# Mutations in a minibinder against an Alistipes DUF1573 domain-containing protein

Target, a DUF1573 domain-containing protein from Alistipes: MNRAAGLLAAALLLAWPAPARKPAPGDGPAESRGALLRMDTVSHDFGDVPRRGGDLVWEFGYRNEGDVPLVLTRVVTSCTCLKTDYSRRPVEPGGRGTIRVIYEPHKNEPGAFSKVIQVYSNSADGRHVLSVRGNSIENNEL

Starting binder: GEMRFIKYAPDIDVWIWRNKKGLYYLYIVFIEGDEFEVYIYPGIPSESEIEAVIQEAKRIYEEKRQ

A model of the two together, with the target as the first chain:
Amino acid sequence: MNRAAGLLAAALLLAWPAPARKPAPGDGPAESRGALLRMDTVSHDFGDVPRRGGDLVWEFGYRNEGDVPLVLTRVVTSCTCLKTDYSRRPVEPGGRGTIRVIYEPHKNEPGAFSKVIQVYSNSADGRHVLSVRGNSIENNEL
Amino acid sequence: GEMRFIKYAPDIDVWIWRNKKGLYYLYIVFIEGDEFEVYIYPGIPSESEIEAVIQEAKRIYEEKRQ
């Protein structure tokens, strides 16, 4: 009867590196602030926008003021007239990124508008709210 | 710090970052599901360790979709 070479089994068990773990506030030798999303601005005014005048683009800039990488997970708009484009690449501490907002005026009703954009991330202070506003003008000329 | 990228699958991006204290952060990002998982190692993880946490992250991701 051979109980298997215990040396090999023990060596494998003893050599196993420490398991991965989930991050928590205060990890490491000093207090960690986590990721911290800082928007350069939180609102944009498109002004008067002809419904037939083509799409408009605005880029919201941001910085990670935390001490671990910041990842944007979801950007949600209040209107189908808004599309967003953004990277899922984590932004290193002190790094920067942008959220590109495309306003499609033909998909909005005439008149004054204000639309909300919600930014979800691993920022320690939770989600961020942005807005775009303007005045949608009916344009009968093509 | 330094950031390393692995395109593991069409929907799964993996990022590895080492902080100034020598801890390694593994970000496993599920593009279509709007989710991510983070794992921390006290030293450089091997390729087999990275694969193991990707599989665990996939299991968690599938559970959240239930």

All structures and changes in binding described here were predicted by computation, and none was measured.

## M3Q + F36L + V38I + E49R

M3Q + F36L + V38I + E49R was predicted to weaken binding greatly relative to the starting design. Binder M3 had rested on target P69, P90 and E92, F36 on target V71, T73 and N122, and V38 on target P23. The mutant had no reliable bound structure. Polar glutamine and smaller leucine may have cost nonpolar packing, but their effects could not be separated.

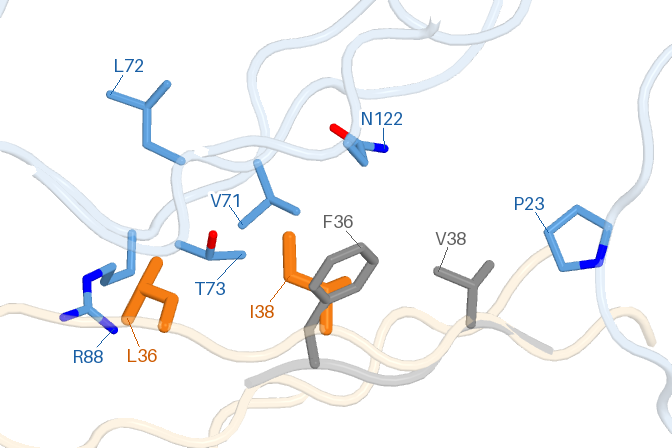
F36L and V38I overlaid on the earlier pose, with old side chains gray, new ones orange, and target residues, including P23, V71, T73 and N122, blue. Here and below, any dashes link polar atoms that lie close in one sampled model; the text follows the consensus of the predictions, so the two can differ.

## Y27F + P42E + Q55E

Computed against the starting design, Y27F + P42E + Q55E was negative for binding. Without its hydroxyl, binder residue 27 lost a hydrogen bond to the target P69 backbone. It also left target P90, while binder F36 left target V71. A new salt bridge from binder E42 to target R21 apparently did not compensate.

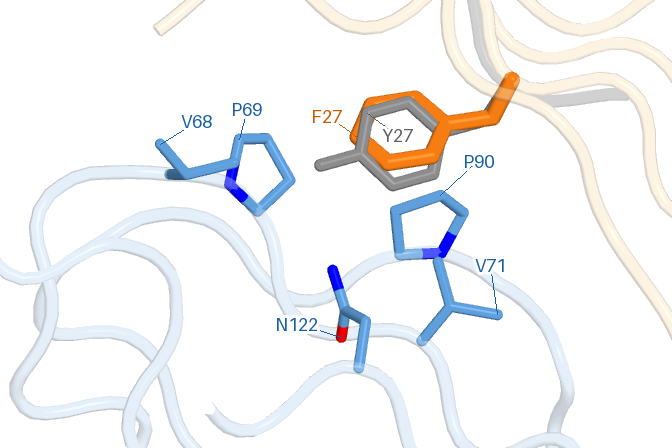
Y27F beside target P69, V71 and P90.

## M3Y + E37W + I40L

For M3Y + E37W + I40L, predicted binding to the target was much lower. Binder E37 had formed a salt bridge with target K22, and I40 a backbone hydrogen bond with target R21. The mutant could not be placed with confidence. Tryptophan removed the charge, and tyrosine may have fitted poorly where flexible M3 had lain.

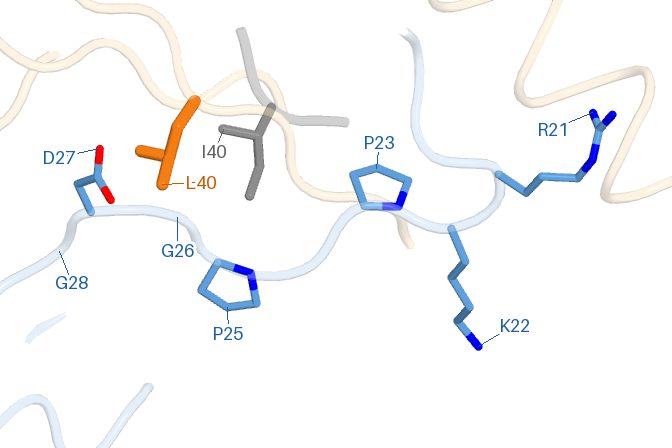
I40L with target R21, K22 and P23.

## W15K + Y25F + I31T + Y39F

W15K + Y25F + I31T + Y39F sharply weakened predicted binding. Binder W15 had covered target R89 and P90, while Y25 met target V68, I31 target R88, and Y39 target A20 and K22. No dependable complex emerged. Replacing a broad ring with a positive charge beside an arginine was one plausible cause.

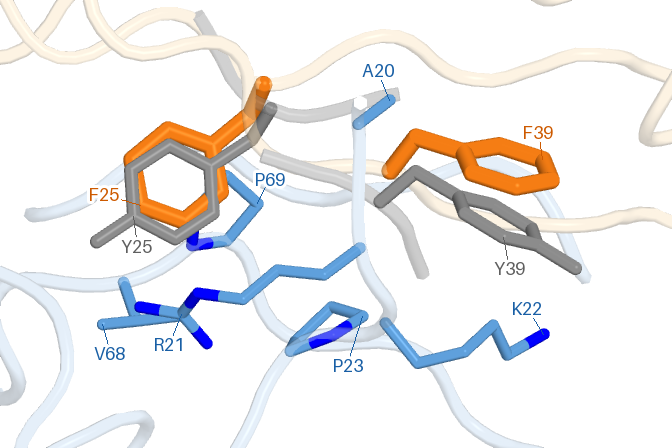
Y39F and Y25F with target A20, K22 and V68.

## E2N + E37Y + I40V

E2N + E37Y + I40V came out negative for binding when computed against the starting design. Binder Y37 lost the salt bridge to target K22. V40 only grazed target R21, without the former backbone hydrogen bond or packing on target P23. The binder shifted and also released target P29, suggesting a looser hold on this stretch.

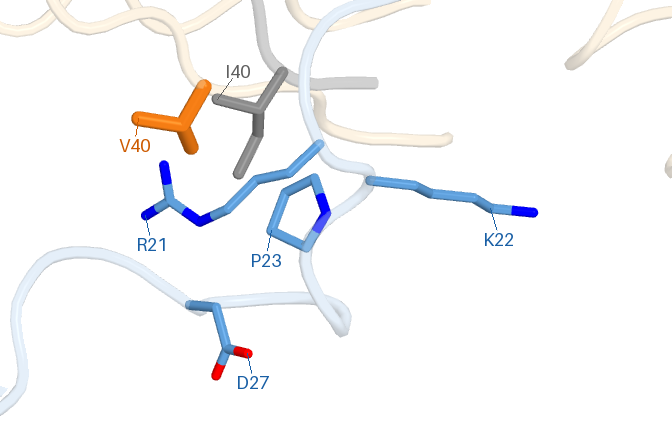
I40V near target R21, K22 and P23.

## W17M + K21D + E37Q + Y39D

For W17M + K21D + E37Q + Y39D, modelled binding was far lower. Binder W17 had spanned target V68, P69, E92 and P93, a surface that methionine probably could not cover as fully. The other three mutations also altered contacting residues, and without a credible pose the cause remained open.

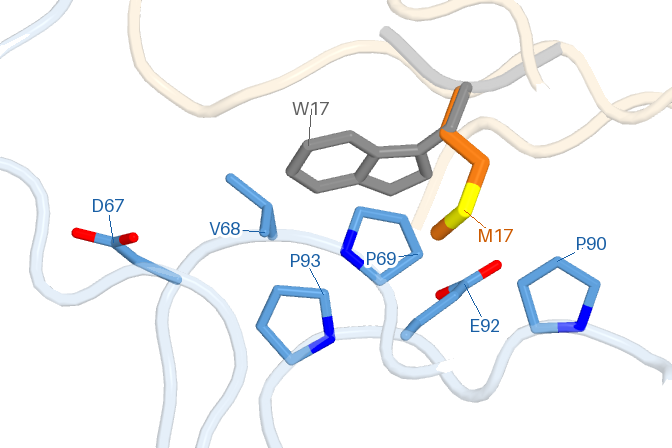
W17M overlaid on the earlier pose, with target V68, P69, E92 and P93.

## Y27F + I40V + P42F

Y27F + I40V + P42F was predicted to weaken binding substantially. In a shifted pose, binder F27 touched target V68 and P69 but lacked the tyrosine's hydrogen bond and its contacts with target V71 and P90. Binder V40 kept its backbone bond to target R21 but left P23. These losses may have outweighed the new contact between binder F42 and target D27.

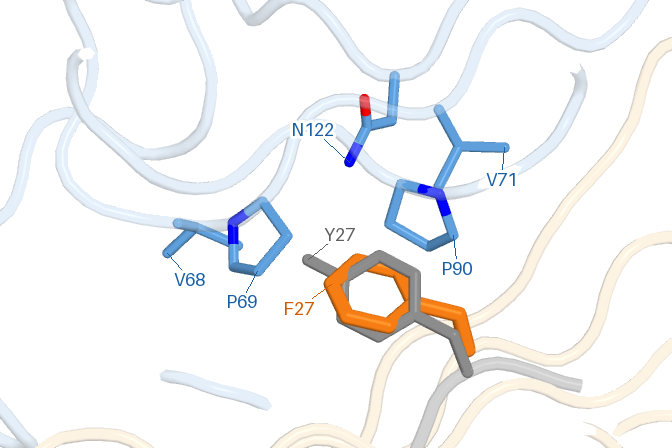
Y27F with target V68, P69, V71 and P90.

## L23H + D34N + I40K + E49V

Against the starting design, the computed outcome of L23H + D34N + I40K + E49V was strongly negative for binding. Binder D34 had paired with target R88, a salt bridge unavailable to neutral asparagine. I40K put a positive charge at a position that had adjoined target R21. Either could have hurt, but there was no trustworthy complex to inspect.

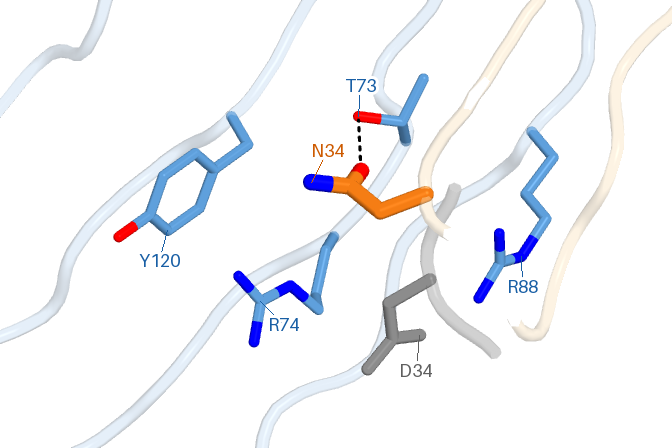
D34N with target R74 and R88.

## W15Y + D34Q + I40E + E49L

For W15Y + D34Q + I40E + E49L, predicted binding was lower. Binder Y15 preserved the packing on target R89 and P90, and E40 added a salt bridge to target R21. However, binder Q34 lost the bridge to target R88, and binder K21 left target P29. Again, a new charge pair was not enough to improve the design.

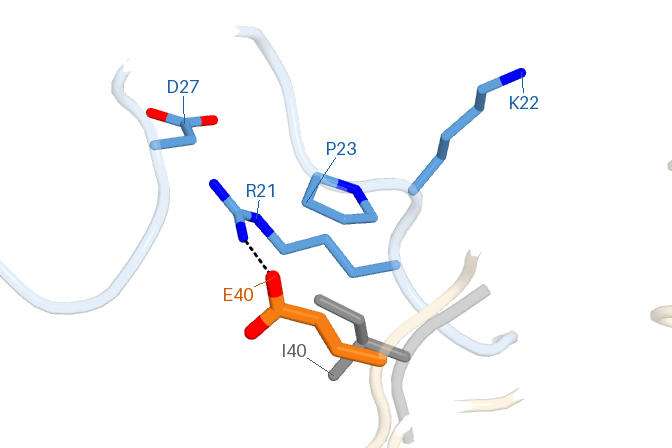
I40E beside target R21 and P23.

## Y27E + Y39R + I40A

Y27E + Y39R + I40A severely weakened modelled binding, so the starting design remained the best design so far. Binder Y27 had lain across target P69, V71 and P90, a nonpolar patch where burying glutamate would likely be costly. Arginine might also have been repelled by target K22, and alanine offered little packing surface. No convincing pose was found.

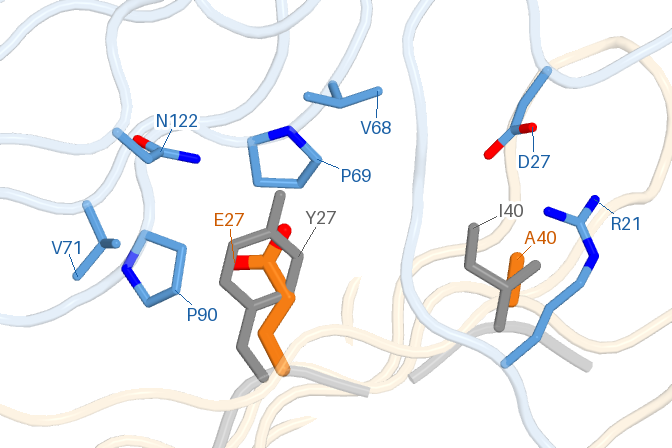
Y27E and I40A overlaid on the earlier pose, with target R21, P69, V71 and P90.

## K21R + V29Y + E49K

Computed against the starting design, K21R + V29Y + E49K was strongly positive for binding, and the mutant became the best design so far. Binder V29 had scarcely reached target V71 and R88. The longer tyrosine packed against both and hydrogen-bonded to the R88 backbone, putting its ring and its polar tip to use.

As the pose shifted, binder D34 gained a backbone hydrogen bond to target R88 and left R74. Binder F36 exchanged target V71 and N122 for R88, and binder I40 reached N122. Binder R21 and K49 made little or no contact, so V29Y was the likeliest contributor, although it was never tested alone.

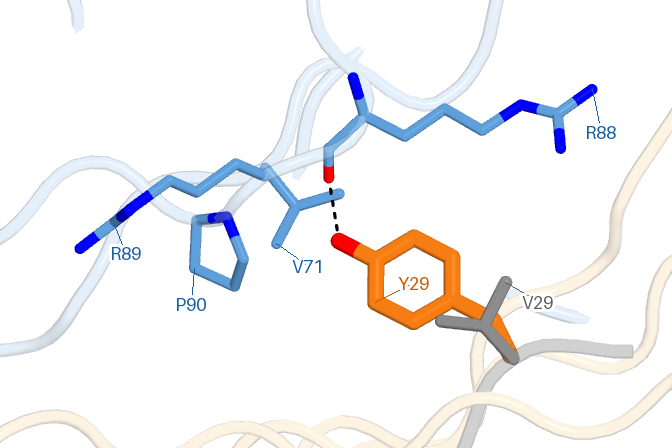
V29Y with target V71 and R88, the old binder overlaid on the new pose.

## K20N + Y27F + E32D + P45E

For K20N + Y27F + E32D + P45E, predicted binding was higher than for the best design so far, and all four mutations were carried forward. Of these positions, only 27 contacted the target steadily. Phenylalanine gave up the hydrogen bond but, unlike in the earlier Y27F mutants, kept its packing on all of target P69, V71 and P90.

The binder shifted again, bringing I31 onto target R88, F36 onto target Y86 and V38 onto target T73, while D34 lost its backbone bond to R88. The added packing may explain the gain, which could not be credited to any one mutation.

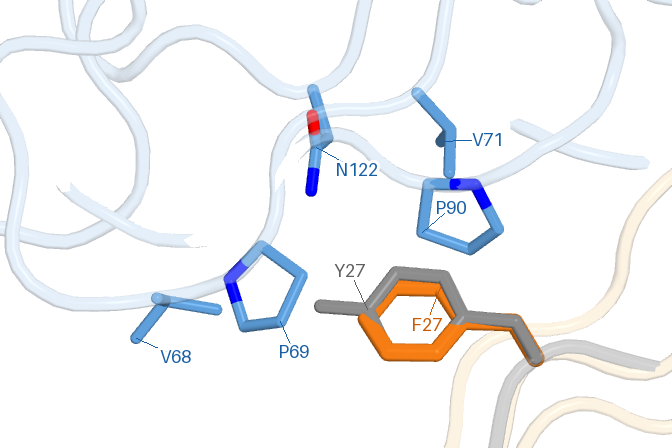
Y27F with target P69, V71 and P90.

## M3R + W17M + P42Y

M3R + W17M + P42Y was predicted to weaken binding greatly relative to the best design so far. Binder M3 and W17 had together covered target V68, P69, P90, E92 and P93. The mutant had no well-defined placement, perhaps because adding a charge and removing a ring suited this proline-rich surface poorly.

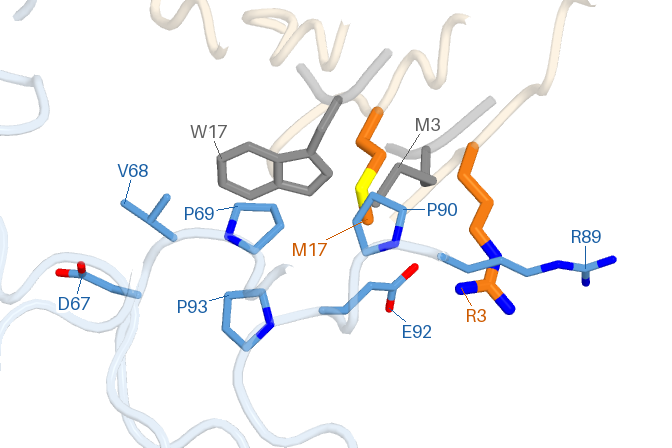
W17M and M3R with target V68, P69, P90, E92 and P93.

## I12V + E35D + K49E + V53I

Computed against the best design so far, I12V + E35D + K49E + V53I was roughly flat for binding, and it was not kept. The pose moved, but none of these binder positions held the target before or after. Restoring E49 at no evident cost suggested that E49K had contributed little to the earlier gain.

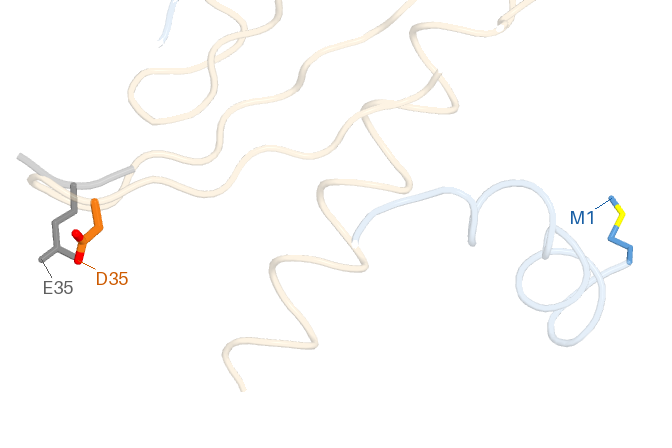
E35D with target M1.

## E37M + I44T + E56H

For E37M + I44T + E56H, modelled binding was lower than for the best design so far. The binder shifted, but neither the old nor the new residues touched the target consistently, so the contacts did not explain the loss.

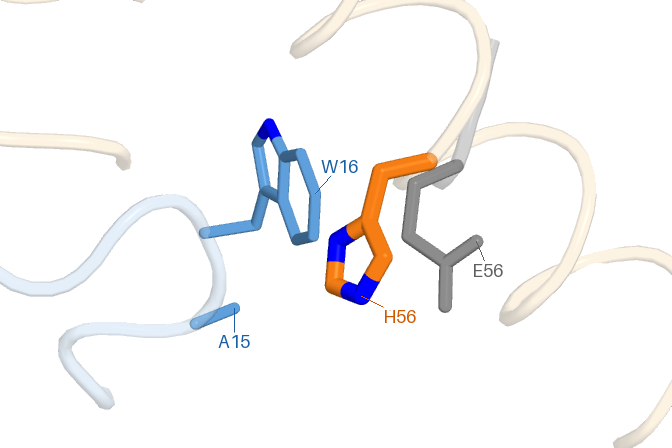
E56H with target A15 and W16.

## M3R + F27E + Y41L

M3R + F27E + Y41L sharply weakened predicted binding relative to the best design so far. Binder M3 and F27 had shared target P69 and P90, whereas Y41 had no lasting contact. No reliable complex formed in the prediction, plausibly because charged side chains had replaced both nonpolar partners of those prolines.

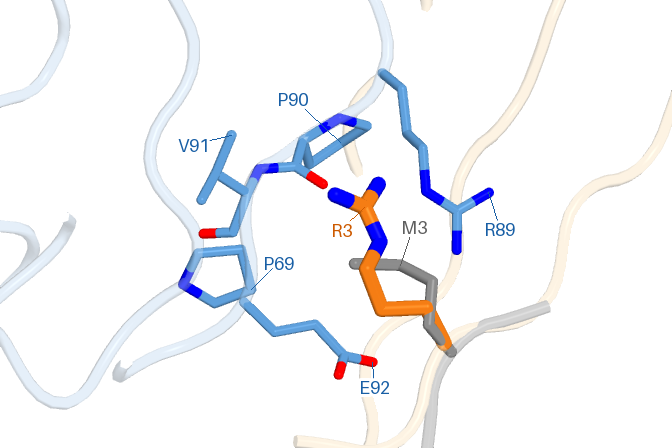
M3R overlaid on the earlier pose, with target P69, P90 and E92.

## K20N + K21R + Y27F + V29Y + E32D + P45E + E49K

The best design overall carried these mutations. Its predicted binding was far better than that of the starting design, and its interface was modelled with confidence.

Final binder: GEMRFIKYAPDIDVWIWRNNRGLYYLFIYFIDGDEFEVYIYPGIESESKIEAVIQEAKRIYEEKRQ

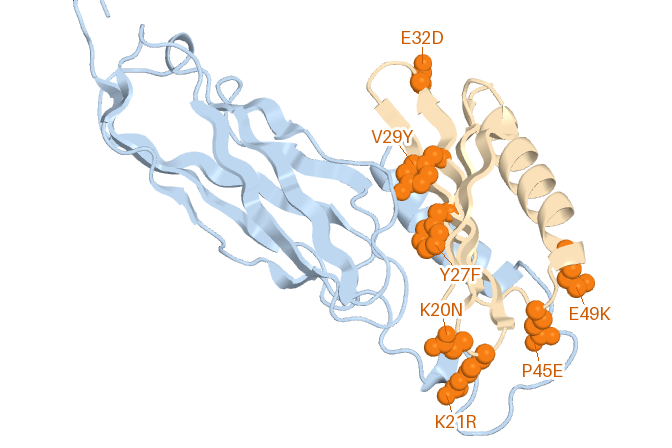
The whole final complex, with the target pale blue, the binder pale orange, and side chains that differ from the start as orange spheres.

## What this target wants from a binder

The predictions favored strands presenting aromatic and other nonpolar side chains to the target's proline-rich loops. Binder M3 lay on target P69, P90 and E92, W15 on target R89 and P90, W17 on target V68, P69, E92 and P93, and Y25 on target V68. Binder position 27 suited a ring covering target P69, V71 and P90, with the hydroxyl dispensable in the design that had Y29.

Target R88 was the other focus. The favored arrangement had a tyrosine at binder position 29 reaching its backbone, with nonpolar I31 and F36 packed alongside. Binder F36 also met target T73 and Y86, while aliphatic V38 and I40 met target T73 and N122, respectively. The initial contacts with target A20 to P23 were absent from the final interface.

The predictions disfavored mutants that replaced binder M3, or that put lysine at 15, methionine at 17 or glutamate at 27. Mutants that added salt bridges to target R21 also fell short. Every mutation came with others, so these preferences for individual positions remain inferences.